# Mutating a nanobody against an EthD domain-containing protein

The target is an EthD domain-containing protein from Eurotiomycetes.

Target sequence: MASHARQPYIRIQWFLKRKEGMSPEHFHAYWAKEHADFALSLPGFKQIAKRYTQYQEKAKVLGLPLIVGSDGQPFDGTAEMLVESVEEYVKHMSQDEIVQAIIKDAANFMGEGAHVMVGYETLQLGEPVPGLPKDNHFRL

Starting nanobody, numbered sequentially along the chain: QLQLVESGGGLVQAGGSLRLSCTASGSVWIQGWFRQGPGKEREFVAYIIVKTGSTYYADSVKGRFTISRDNAKNTLYLQMNSLKSEDTAVYYCAAIRSVFQWPWVWGKGTRVTVSS

Nothing here has been tested at the bench; every structure and every effect on binding is a model's prediction.

## Design 1: F100N

The binder's Phe100 packs against target Ile12, Tyr89, Val116 and Val118, and its backbone hydrogen-bonds to Trp14. Is F100N predicted to enhance affinity, reduce it or leave it alone?

It is predicted to reduce it greatly. The model cannot place the variant with confidence, but a small polar amide is probably a poor match for this hydrophobic patch.

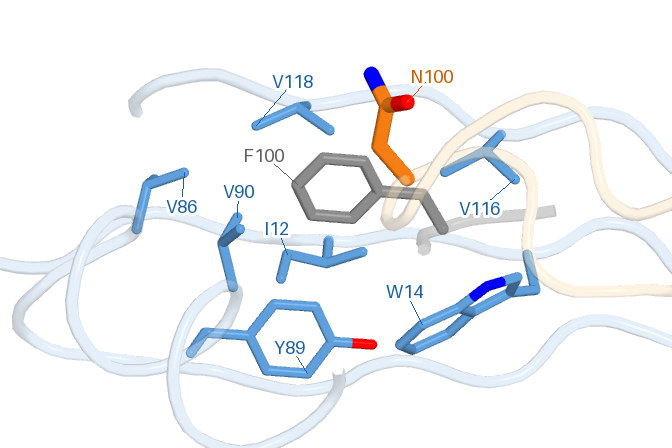
F100N, with the old side chain gray, the new one orange, and target residues including Ile12, Trp14 and Tyr89 blue. Each close-up shows one of several predicted models, with close polar atoms joined by dashes; the text goes by what most predictions agree on, which may be fewer bonds.

## Design 2: I96F

The starting design remains the incumbent, the best so far, and its Ile96 rests on target Ile103. What is your verdict on I96F: a help to predicted binding, a hindrance or neither?

A hindrance. With no reliable pose, there are no contacts to explain why.

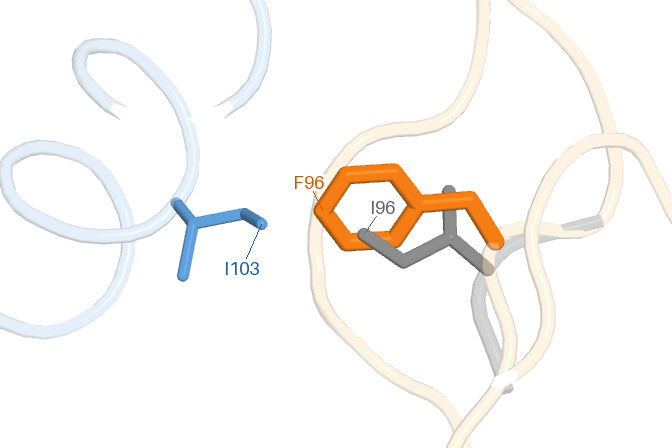
I96F beside target Ile103.

## Design 3: W104D

The binder's Trp104 also lies against target Ile103. Could you say whether W104D is favourable for modelled binding?

It is unfavourable. Asp104 only grazes the target from Gly111 to Ala114. Binder Arg97 gains a hydrogen bond to the Ala114 backbone and binder Trp102 reaches target Ala106, but packing against target Met93 and Met110 disappears. The gains probably fail to repay the lost hydrophobic contact.

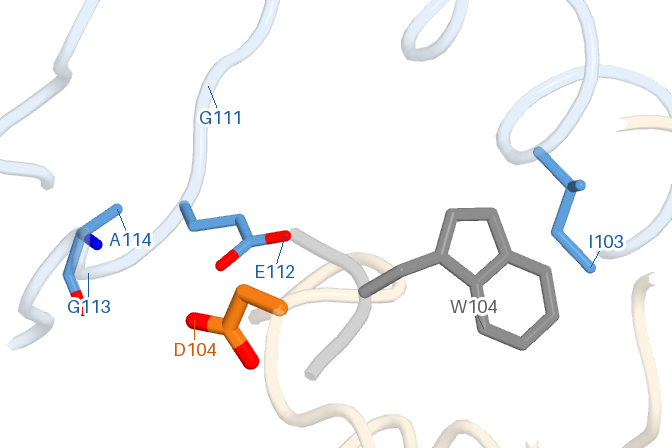
W104D with target Ile103 and Gly111 through Ala114.

## Design 4: F100M

Methionine now replaces binder Phe100 among target Ile12, Tyr89, Val116 and Val118. Is F100M bad news for predicted binding?

No, it is neither good nor bad, and the incumbent stays. Met100 keeps those partners and the backbone bond to Trp14, although binder Trp102 leaves target Met93. A flexible hydrophobic chain can apparently stand in for the ring.

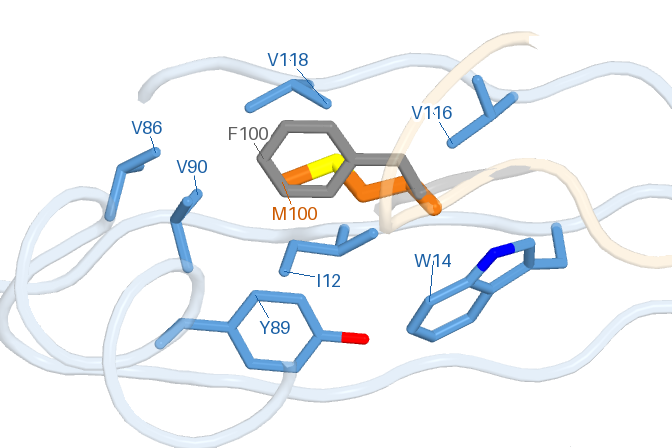
F100M among target Ile12, Trp14, Tyr89, Val116 and Val118.

## Design 5: F100R

Arginine takes the place of binder Phe100, which faces the same cluster around target Tyr89. Does the model favour or disfavour complex formation with F100R?

It strongly disfavours it, and no dependable pose emerges. The likely problem is the cost of burying a charge among nonpolar side chains.

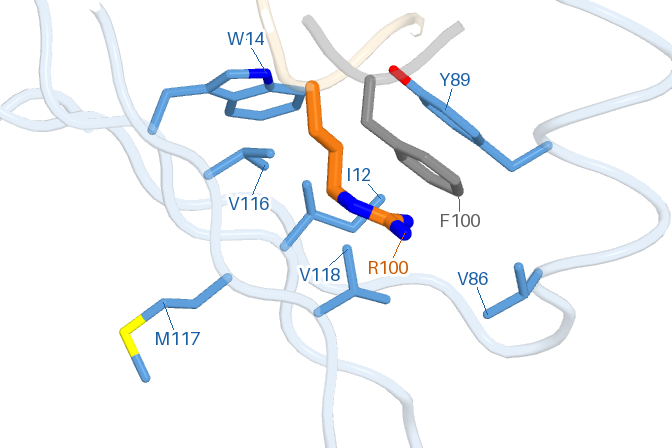
F100R laid onto the earlier design's pose, near target Ile12, Trp14, Tyr89 and Val116.

## Design 6: W29Y and W102P

Binder Trp29 touches target Ser94 and Val99, while binder Trp102 covers target Met93, Val99, Ile102 and Ile103. True or false: W29Y with W102P is expected to bind better than the incumbent?

False; it is expected to bind worse, and its placement is uncertain. Proline removes a broad ring and constrains the backbone, which makes it a plausible culprit, but neither mutation is tested alone.

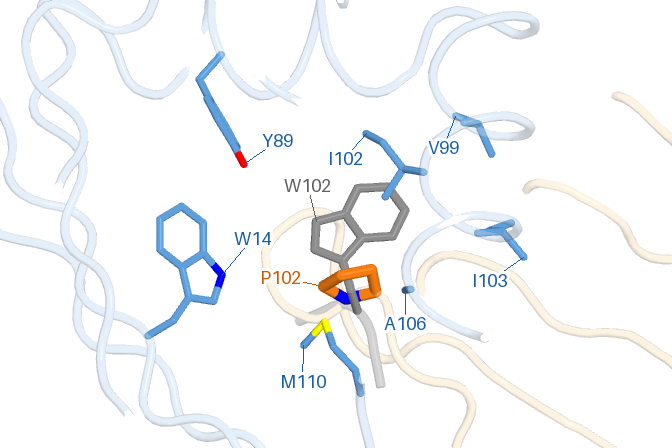
W102P near target Val99, Ile102 and Ile103.

## Design 7: Y47E and I49L

Binder Tyr47 leans on target Val99, and binder Ile49 has no lasting partner. Would you class Y47E with I49L as enhancing, reducing or neutral for predicted affinity?

Neutral, so neither is kept. Glu47 hydrogen-bonds to target Gln100, Leu49 finds no regular contact, and binder Trp102 loses target Met93. The polar gain may roughly offset the lost packing.

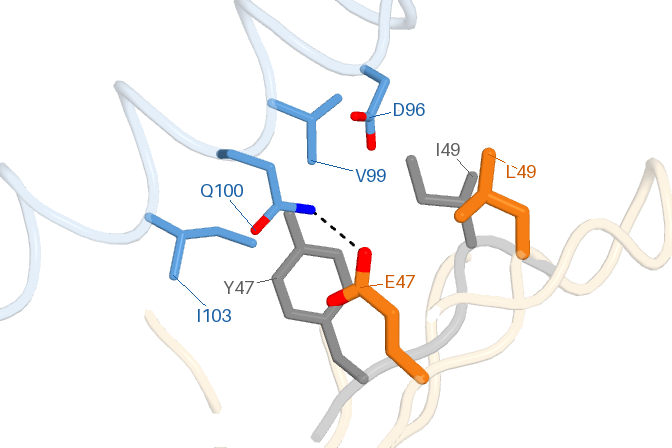
Y47E and I49L with target Asp96, Val99, Gln100 and Ile103.

## Design 8: I49V

This mutation trims one carbon from binder Ile49, which has no consistent hold on the target. Does I49V help computed binding, hinder it or do neither?

Neither, really, and the incumbent stands. Val49 is equally unengaged, so there is presumably little to lose.

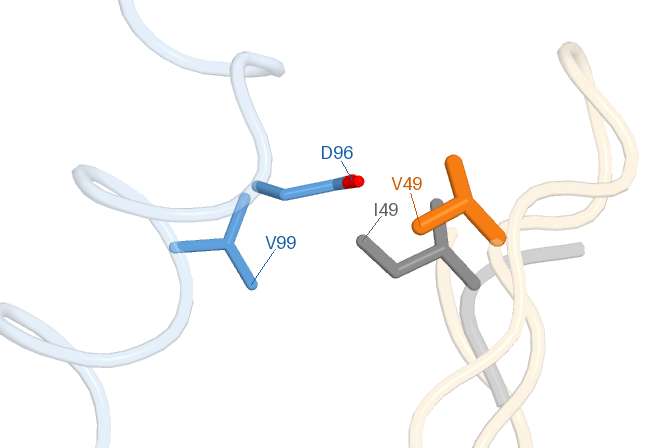
I49V near target Asp96 and Val99.

## Design 9: P103D

Binder Pro103 sits against Met110 and Gly111 in a target loop. Would you call P103D a favourable change for predicted binding?

Yes, it is favourable, and this design becomes the incumbent. Asp103 contacts target Met110 and Glu112 and hydrogen-bonds to the Gly113 backbone. A carboxylate can accept hydrogen bonds from a loop's amides, as proline's side chain cannot, which may explain the gain.

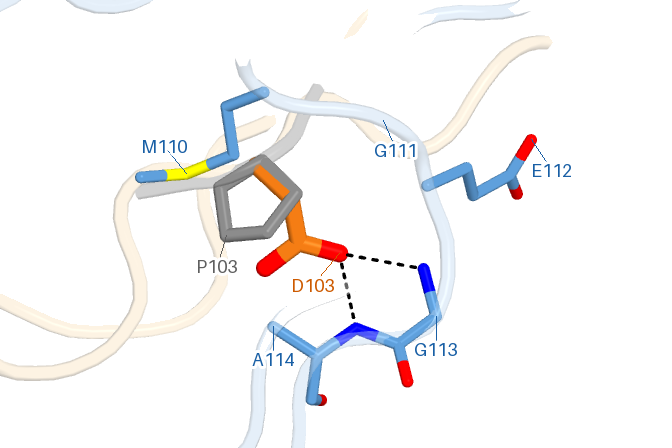
P103D beside target Met110 through Ala114.

## Design 10: R97Y and W104Y

In the new incumbent, Arg97 just brushes target Ala114 and Trp104 meets target Ile103. Is R97Y with W104Y bad news for modelled binding?

Yes, very bad. Each tyrosine keeps its predecessor's contact. Elsewhere, binder Ile30 replaces Ile49 against target Val99, and binder Ser54 loses its hydrogen bond to target Asp96. These modest shifts do not explain so large a drop, and the blame cannot be divided.

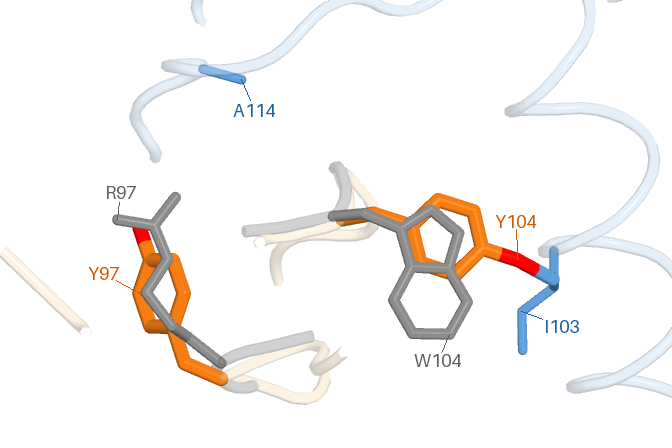
W104Y and R97Y with target Ile103 and Ala114.

## Design 11: W29F and T52S

Binder Trp29 now touches target Met93, Ser94 and Val99, while binder Thr52 makes no persistent contact. Is complex formation predicted to be favoured or disfavoured by W29F with T52S?

Favoured, and both join Asp103 in the incumbent. Phe29 retains Ser94 and Val99, and Ser52 hydrogen-bonds to target Asp96. Binder Ile30 and Ile49 gain packing against target Val99 and Asp96 respectively, and binder Tyr56 bonds to target Gln100, though binder Tyr47 leaves Val99. Together, the smaller side chains may let this face settle against the target's helical surface.

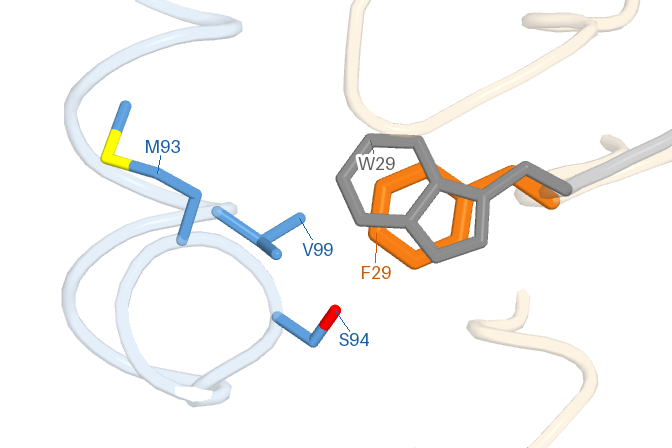
W29F with target Met93, Ser94 and Val99.

## Design 12: I49L and D103P

Binder Ile49 lies against target Asp96 and Val99. Binder Asp103 touches target Met110 and Ala114 and bonds to the backbone of Gly113 and Ala114. True or false: I49L with D103P improves predicted binding?

False; the prediction worsens. Leu49 keeps the same partners, while Pro103 returns to Met110 and Gly111 without the loop hydrogen bonds. Binder Ser52 and Tyr56 lose theirs too. Design 9 points to proline as the likelier cause, though leucine may contribute.

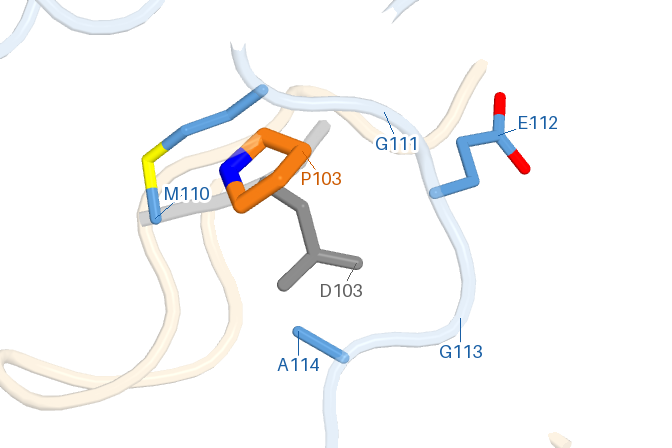
D103P beside target Met110 through Ala114.

## Design 13: W102F and D103H

The incumbent's Trp102 spans target Val99, Ile102, Ile103 and Met110, and its Asp103 bonds to the target loop. Does W102F with D103H raise, lower or preserve computed affinity?

It lowers it. Phe102 reaches only Val99 and Ile102, and His103 merely skims Glu112 through Ala114. Reduced packing, lost hydrogen bonds or both could be responsible.

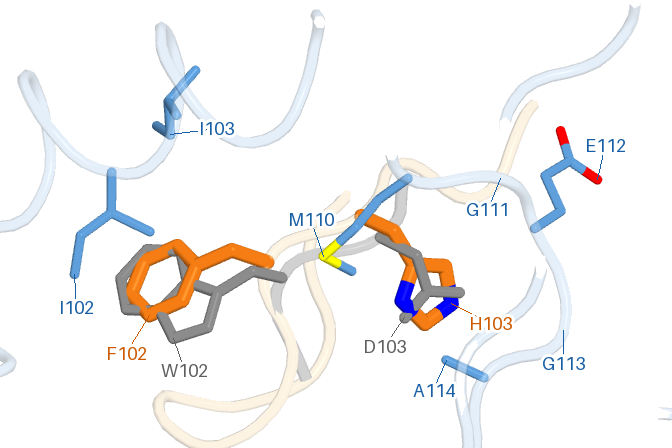
W102F and D103H with target Ile102, Ile103 and Met110 through Ala114.

## Design 14: S54H and F100I

Binder Ser54 hydrogen-bonds to target Asp96, and binder Phe100 contacts target Ile12, Tyr89, Val90, Val116 and Val118. How would you judge S54H with F100I: help, hindrance or neither?

A hindrance to predicted binding. His54 keeps the Asp96 bond and adds packing there. Ile100 holds its backbone bond to target Trp14 but loses Ile12 and Val118, and binder Trp102 slips off target Ile103. Isoleucine's branch near the backbone may fit poorly, although histidine cannot be cleared.

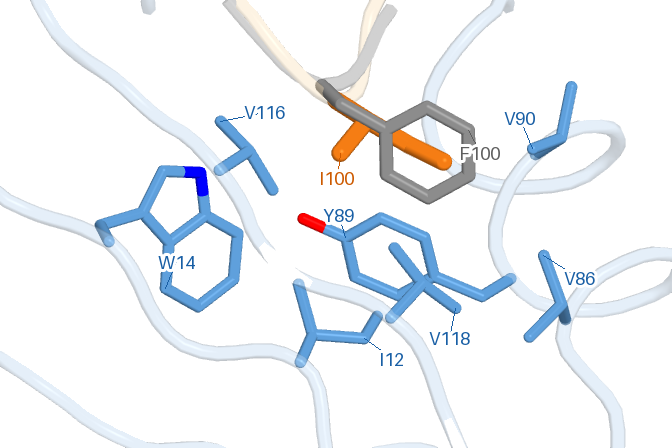
F100I among target Ile12, Trp14, Tyr89, Val90, Val116 and Val118.

## Design 15: F100L

Leucine replaces binder Phe100 in that same hydrophobic patch. Is F100L a favourable change for expected binding?

It is neutral, so phenylalanine stays. Leu100 keeps the backbone bond to target Trp14 but packs only against Tyr89. The contacts do not explain why losing so much packing costs so little.

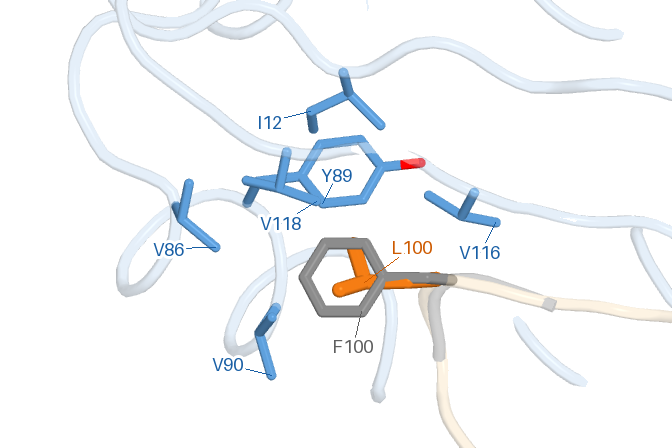
F100L among target Ile12, Tyr89, Val90, Val116 and Val118.

## Design 16: I96Y and D103W

Binder Ile96 rests on target Ile103, and binder Asp103 engages target Met110, Gly113 and Ala114. Is I96Y with D103W bad news for predicted binding?

No, it is good news, and both are kept. Tyr96 still meets Ile103, while Trp103 lies along target Ala114, His115 and Val116. Binder Trp102 trades target Ile103 and Met110 for Met93 and a hydrogen bond to Tyr89, and binder Gln101 loses its bond to the Ala114 backbone. Broad ring packing may outweigh the lost loop bonds, but the credit belongs to the pair.

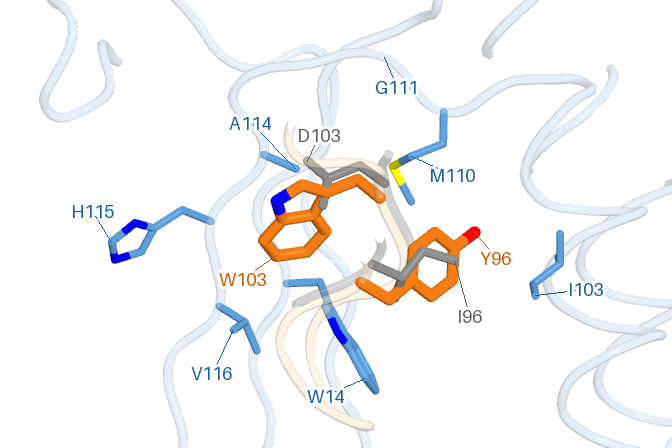
D103W and I96Y with target Ile103, Ala114, His115 and Val116.

## What this target wants from a binder

Design 16 is the best of the series and is predicted to bind far better than the start, from which it differs by W29F, T52S, I96Y and P103W. Its interface is modelled with confidence.

Final sequence: QLQLVESGGGLVQAGGSLRLSCTASGSVFIQGWFRQGPGKEREFVAYIIVKSGSTYYADSVKGRFTISRDNAKNTLYLQMNSLKSEDTAVYYCAAYRSVFQWWWVWGKGTRVTVSS

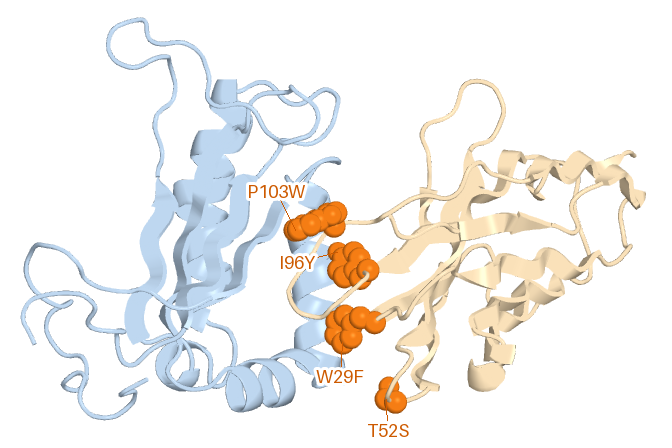
The final complex, with the target pale blue, the binder pale orange and the side chains that differ from the start as orange spheres.

The predictions favour a largely hydrophobic core built from binder residues 99 to 103. Binder Val99 packs against target Tyr89, Val90 and Met93, and binder Gln101 against target Val116. Position 100 bonds through its backbone to target Trp14 and wants a nonpolar side chain, with phenylalanine, methionine and leucine faring alike. Tryptophan appears to suit 102. At 103, aspartate beats proline, and tryptophan paired with Tyr96 does better still.

Around this core, the model prefers binder Phe29 together with Ser52. Binder Ser52, Ser54 and Tyr56 offer hydrogen bonds to target Asp96 and Gln100, while binder positions 47 and 49 show some tolerance.

The predictions argue most strongly against asparagine or arginine at 100 and against R97Y with W104Y. They also disfavour I96F, W104D, F100I with S54H, and both pairs that remove Trp102.